Engineer: The target is a DUF3806 domain-containing protein from Bacillota.

Target sequence: MGLLDRLRREERPTLLGDISKAEAWLVQNMNAAGYPLDGTIESFRELDRFFDEQSRPGGLLADGKPGSKLFAVGSYMGQVFVRRLGGVWETDDSDPAGEVNIAVRLPDGSLVWPVQRAMKRLRNGAEDGLYVYGRFAKERSAQ

Starting minibinder: DEDEDEDEEEEEARREVTRLFYEFFDILKEDPDSPEAEERYDEFMEALEESGFGQFFLYGFHYNLVNLDLDGLLDKFEFIL

The two are predicted to dock like this:
């Protein structure tokens, strides 16, 4: 009886479980760092400020491994879409890129990928803003 | 001074978690079903839990581990730190 057999039989972690933990982690750490996150679309302004300030040399997003923070930002935004806009998570626990590909189905039937948006925000800057992303999601969900 | 002590403690924890990961990873490459692989896994996971690093990336780590995707496992470990 080996390790791999043991792990295959155990109750395995899920993407939904990781999303919940990442959201909680982000809210706690962002509030402590002075970026208040209150679970609203308006708080995405704080995410934009975080990216502007922390992508500079020495900032929290400037190290070579920002992936955990990007997943947490995407998880937070997606949870806001679920709770505020009536979205539903669509995740695939068999997808090797599952963390990057977590999606929220909005009430109009369209999909959004908040982790991928956070990656674009880091790569491209303000042209891929997060507050405007939240506003567009809200507009699509009102129809 | 307290901020410096906390930074040193966090860096030491990160080094310990990293050391235990690569000890586990090396055994996986040699014999993933050995009792030593299971023992190293348990030591790594305990250290990871105590450190608080990456406690929300367990899905991807587990997925790559059970499929023995060693390159994917390394990629997911980078998300942990």
């Amino acid at each position: 009886m080996g390790l791999l057999d043991r792990l295959r039989r155990e109750e395995r972690p899920t993407l939904l479980g990781d999303i919940s933990k990442a959201e909680a982690w982000l809210v706690q750490n962002m509030n402590a760092a002075g970026y208040p996150l209150d679970g609203t679309i308006e708080s995405f302004r704080e995410l934009d400020r975080f990216f502007d300030e922390q992508s500079r040399p020495g900032g929290l997003l400037a190290d070579g491994k920002p992936g955990s923070k990007l997943f947490a930002v995407g998880s937070y935004m997606g949870q806001v879409f679920v709770r505020r806009l009536g979205g539903v998570w669509e995740t695939d626990d068999s997808d090797p890129a599952g963390e990057v590909n977590i999606a929220v189905r909005l009430p109009d039937g369209s999909l959004v990928w908040p982790v991928q948006r956070a990656m674009k925000r880091l790569r491209n800057g303000a042209e891929d803003g997060l507050y405007v992303y939240g506003r567009f999601a809200k507009e699509r969900s009102a129809q | 001074d307290e901020d410096e002590d906390e930074d040193e403690e966090e860096e030491e924890a990160r080094r310990e978690v990293t050391r235990l990961f690569y000890e586990f990873f090396d055994i996986l490459k040699e014999d993933p079903d050995s009792p030593e692989a299971e023992e190293r896994y348990d030591e790594f996971m305990e250290a990871l839990e105590e450190s608080g690093f990456g406690q929300f990336f367990l899905y991807g780590f587990h997925y790559n581990l059970v499929n023995l995707d060693l390159d994917g496992l390394l990629d997911k470990f980078e998300f942990i730190l």

Analyst: All structures and effects here come from computation, not experiment.

Engineer: Consider binder mutations F57L, Y59R and Y63R. Do they raise, lower, or preserve binding?

Analyst: They raise predicted binding and become the reference. Binder R59 keeps the tyrosine's hydrogen bonds to target D18, D93 and D95, and turns simple contact with target E99 into a salt bridge. Binder L57 lets go of E99, and R63 stays against target P96. Positive charge plausibly suits this acidic patch, though no mutation is isolated.

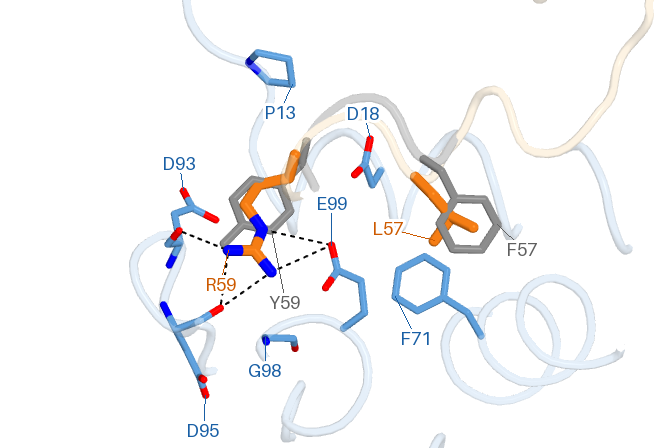
Y59R and F57L near target D18, F71, D93 and E99, with old side chains gray, new ones orange and target residues blue. In every panel, a dashed line is a polar contact in that particular model; the text counts only contacts that most of the models share.

Engineer: Is adding Q55P, H62Y and F79E worthwhile for tighter binding?

Analyst: Likely so: predicted binding improves, and all three stay. Binder Q55 only grazes the target, whereas P55 nestles against target A22, W25, S68 and K69, partly replacing binder F56. Binder Y62 rests on target L7 and P13, losing histidine's hydrogen bond to L7. Binder E79 moves from target G67 to K65 and S68, placing an acid near a lysine.

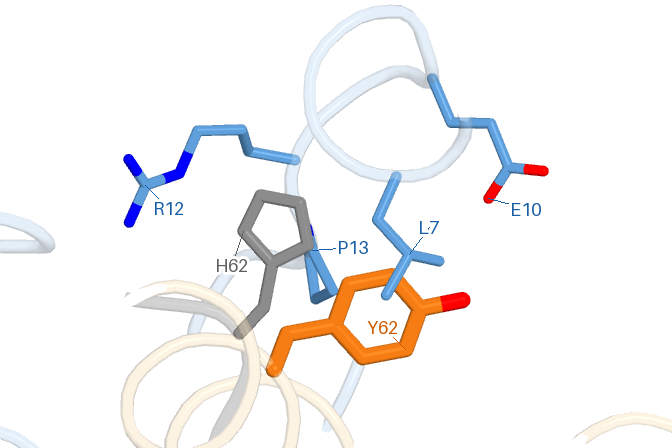
H62Y beside target L7, E10, R12 and P13.

Engineer: What's the effect of E16R, G60R and V66L?

Analyst: Positive, by prediction, making this the reference. Where glycine offers almost nothing, binder R60 forms a salt bridge with target E99 and a hydrogen bond to the target P96 backbone. Binder L66 trades a backbone bond to target R8 for contact with target R12, and binder Y62 gains a hydrogen bond to target E10. Position 16 makes no lasting contact either way.

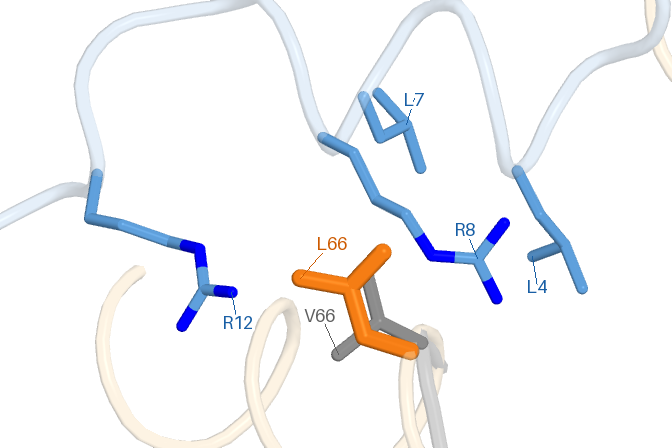
V66L among target L4, L7, R8 and R12.

Engineer: How's binding affected by F24Y, D33R and F56W?

Analyst: Very negatively, in the prediction. In the reference, binder F24 lies against target L3, while binder D33 and F56 are peripheral. The variant cannot be placed reliably, so its contacts offer no explanation.

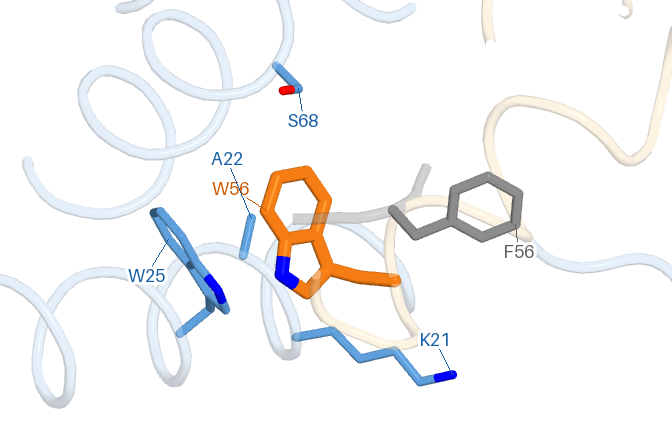
F56W overlaid on the reference pose, near target K21, A22, W25 and S68.

Engineer: Sort E38F, Y62L and L65M together into a bin: stronger, weaker, or no change.

Analyst: A much weaker predicted binder, with no dependable bound structure. The new side chains cannot supply binder E38's salt bridge to target R6 or binder Y62's hydrogen bond to target E10, which may contribute.

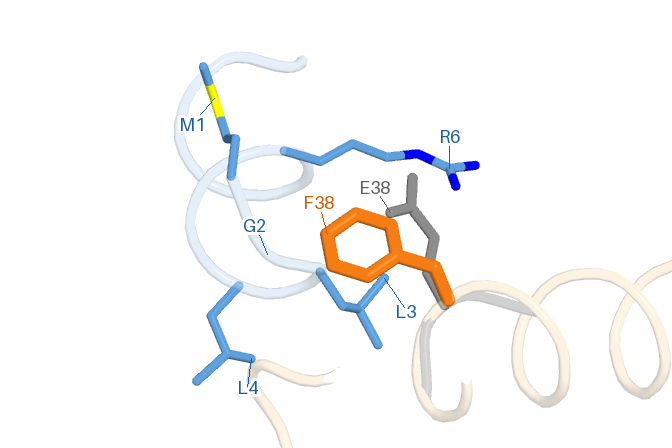
E38F overlaid on the reference pose, near target L3, L4 and R6.

Engineer: Consider F53L alone. Does it raise, lower, or preserve binding?

Analyst: It raises predicted binding and joins the reference. Either residue at this binder loop position only brushes target W25, but binder P55 regains a contact with target K69. The benefit may be indirect, through how the loop sits.

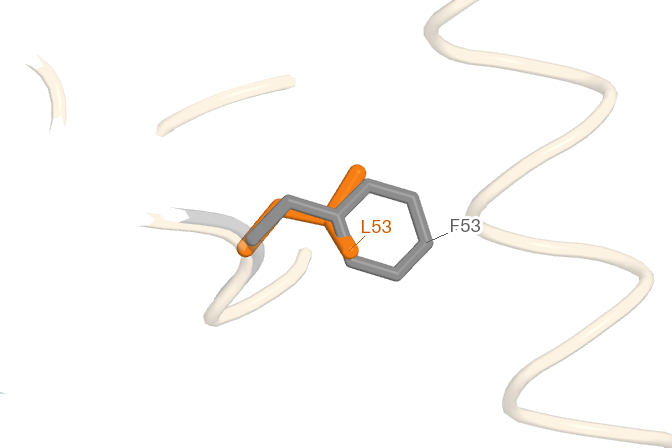
F53L, with no target residue close enough to draw.

Engineer: Is a variant with G52W, L58Y and D75Q worth synthesizing?

Analyst: No, it is expected to bind far worse. Binder W52 reaches a broad patch including target W25, M30 and F50, but loses glycine's backbone hydrogen bond to W25. Binder Q75 gives up a salt bridge to target K65, while Y58 keeps the leucine's contacts. Extra packing apparently fails to offset the losses.

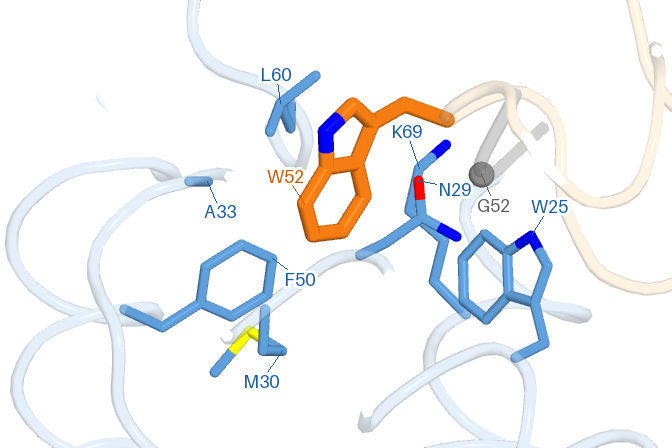
G52W near target W25, M30, F50 and K69, with the old binder overlaid on the new pose.

Engineer: What's the effect of R60G, Y62H and L68Q?

Analyst: Negative, as modelled. Reverting binder positions 60 and 62 removes the salt bridge to target E99, hydrogen bonds to target P96 and E10, and packing against target L7. Binder Q68 still touches target L4, so the reversions seem the likelier cause.

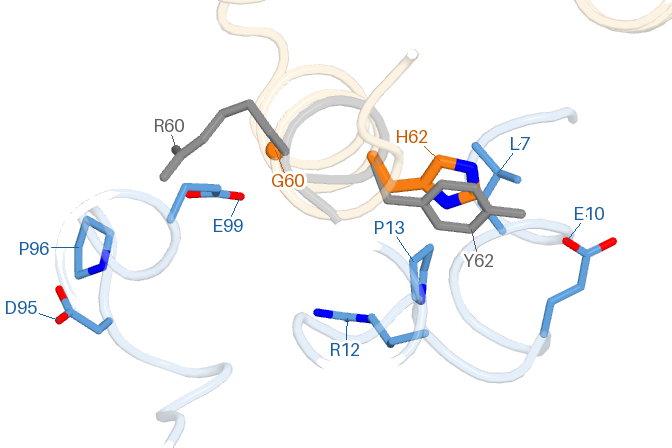
Y62H and R60G near target L7, E10, P96 and E99.

Engineer: How's binding affected by G54V, P55Y and L58R?

Analyst: Predicted binding falls sharply, and no trustworthy complex emerges. In the reference, binder P55 fits against target A22 and W25, and binder L58 against target P13 and K21. A bulkier loop or a positive charge beside K21 could interfere, but that is conjecture.

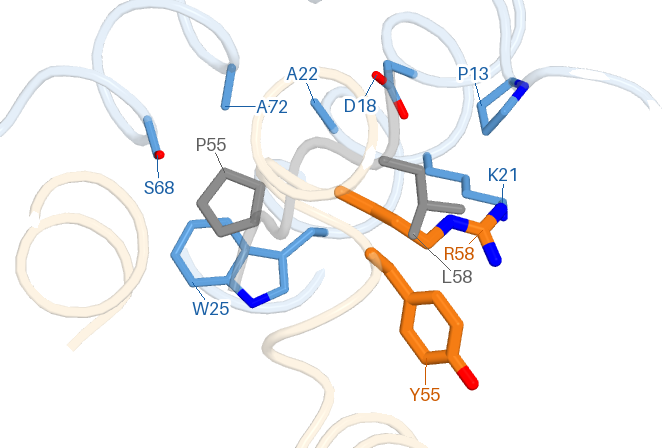
P55Y and L58R overlaid on the reference pose, near target P13, K21, A22 and W25.

Engineer: Which bin for Y62L alone: stronger, weaker, or no change?

Analyst: Much weaker, by prediction. Leucine at this site in the binder's third helix still touches target P13, but loses target L7 and the hydrogen bond to target E10. Binder Y41 also stops packing against target R6. This trial isolates the tyrosine, whose ring and hydroxyl probably suit a site mixing nonpolar and acidic groups.

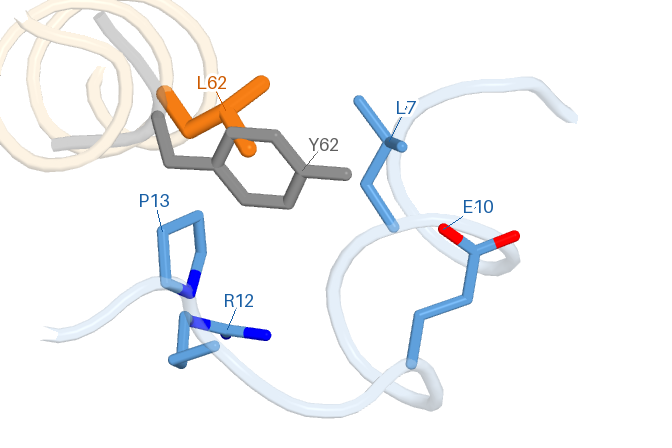
Y62L beside target L7, E10, R12 and P13.

Engineer: Consider L58V, R60S and R63M. Do they raise, lower, or preserve binding?

Analyst: They lower it in the model. The shorter binder V58 no longer reaches target K21, binder S60 loses arginine's bonds to target E99 and P96, and binder M63 only skims P96. Removing positive charge near the acidic patch may matter, though the effects cannot be separated.

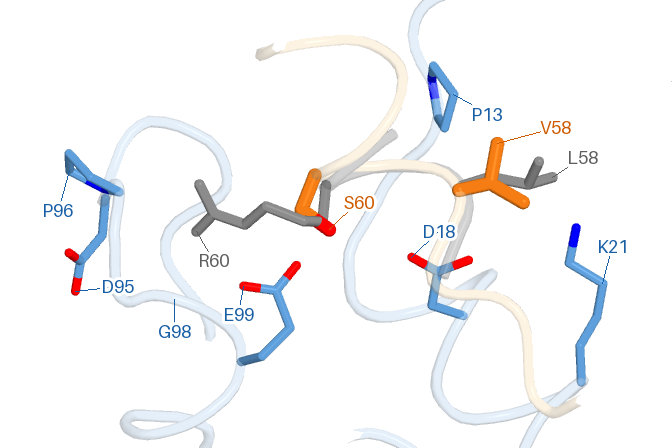
L58V and R60S near target P13, K21, P96 and E99.

Engineer: Would L53F, R63N and D71P be worth making for tighter binding?

Analyst: No, the prediction is far worse. Binder N63 leaves target P96 to hydrogen-bond with target R12. Restoring F53 undoes an earlier gain, and binder P55 again loses target K69. Position 71 stays off the interface, but proline could disturb the binder's fourth helix.

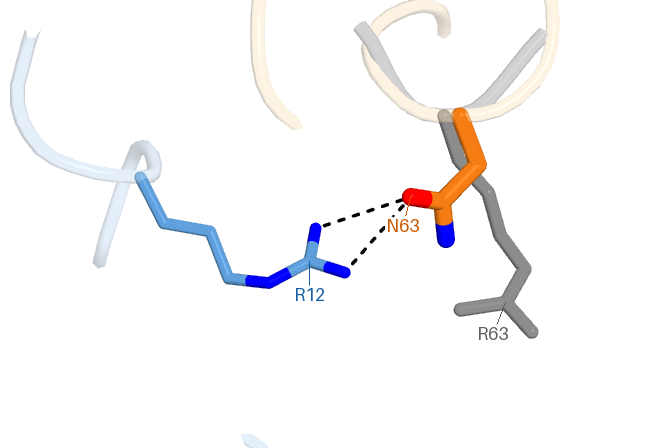
R63N beside target R12, with the old binder overlaid on the new pose.

Engineer: What's the effect of E78Y?

Analyst: Negative, and the predicted drop is large. Binder E78, in the fourth helix, lies against target K65 and forms a salt bridge with it; tyrosine holds no stable contact. Binder Y62 also loses its bond to target E10, suggesting that the charge pair helps seat the wider interface.

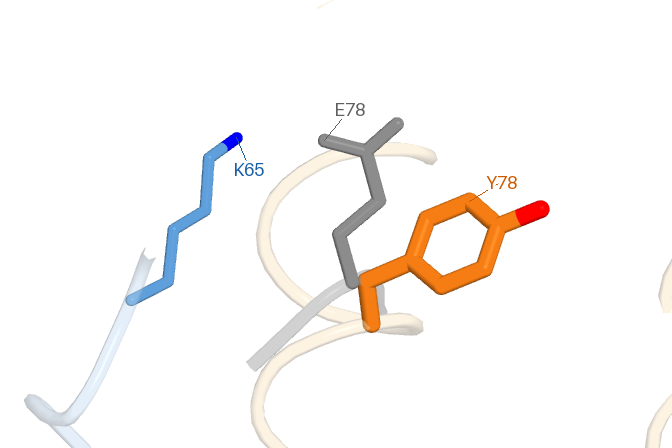
E78Y beside target K65.

Engineer: How's binding affected by E38A, G54A and R59H?

Analyst: Very negatively, as computed. Binder A38 keeps target L3 but loses the salt bridge to target R6. Binder H59 retains much of arginine's packing, yet loses the bridge to target E99 and the bond to the target D95 backbone. Binder A54 remains marginal, though nearby G52 loses its bond to target W25. The missing charge pairs are plausible causes.

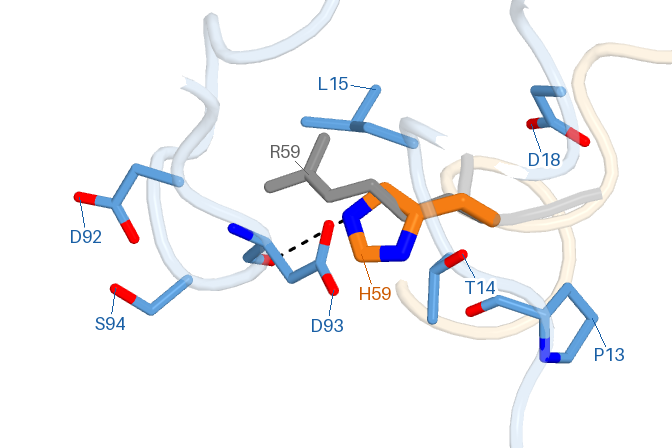
R59H among target P13, L15, D18 and D93.

Engineer: Sort F24Y, A37F and L66Y: stronger, weaker, or no change?

Analyst: Far weaker in the prediction, with no credible placement on the target. In the reference, binder F24 and A37 sit by target L3, and binder L66 meets target L7 and R12. Larger side chains might crowd this region, but no contacts confirm that.

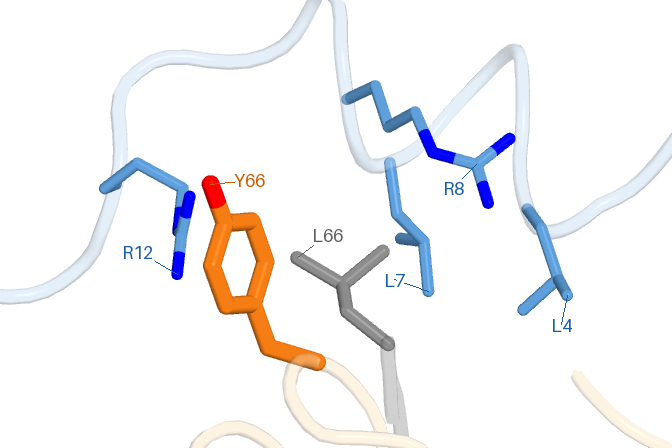
L66Y overlaid on the reference pose, near target L4, L7, R8 and R12.

Engineer: Consider G54D, R59H and R60G. Do they raise, lower, or preserve binding?

Analyst: They greatly lower predicted binding. Binder positions 59 and 60 lose their salt bridges to target E99 and their bonds to the target backbone at D95 and P96. Binder D54 finds no steady partner, and neighboring G52 and P55 release target W25. Both charge loss and a shifted loop may contribute.

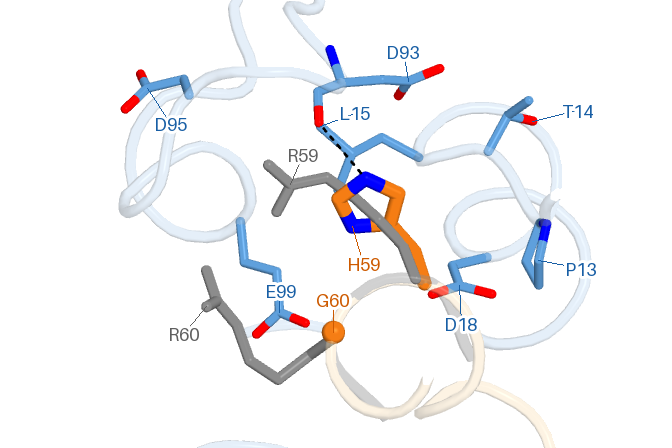
R59H and R60G near target D18, D93, D95 and E99.

Engineer: Which design comes out best overall?

Analyst: The one carrying E16R, F53L, Q55P, F57L, Y59R, G60R, H62Y, Y63R, V66L and F79E. It is predicted to bind far better than the start, with a confidently modelled interface.

Its sequence: DEDEDEDEEEEEARRRVTRLFYEFFDILKEDPDSPEAEERYDEFMEALEESGLGPFLLRRFYRNLLNLDLDGLLDKFEEIL

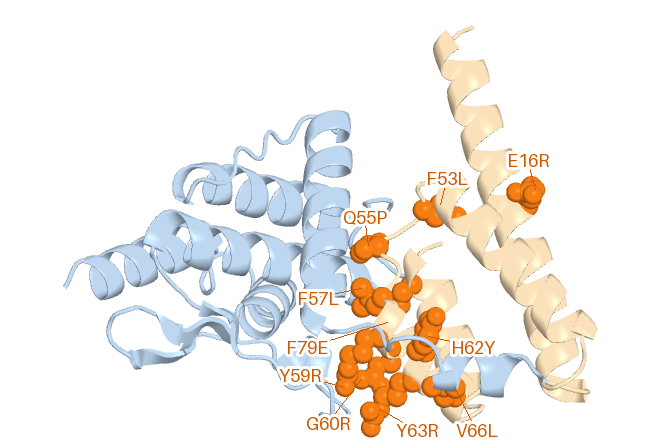
The whole final complex, with the target pale blue, the binder pale orange and side chains that differ from the start as orange spheres.

Engineer: What does this target want from a binder?

Analyst: The predictions favor matched charges: arginines at binder positions 59 and 60 facing target E99, acids at 38 and 42 facing target R6, and acids at 75, 78 and 79 near target K65. They also favor tyrosine at binder 62, spanning target L7, E10 and P13. Binder F24, Y41, L65, L66 and L68 supply nonpolar cover for target L3, L4 and L7. A binder loop with G52, L53, G54 and P55 suits the surface around target W25, while binder L57 and L58 meet target F71 and P13.

Single mutations support binder L53, Y62 and E78; the rest relies on grouped mutations or modelled contacts. The predictions argue against breaking the salt bridges or swapping Y62 for leucine and, less certainly, against adding bulk in that loop or near the target's N-terminal leucines.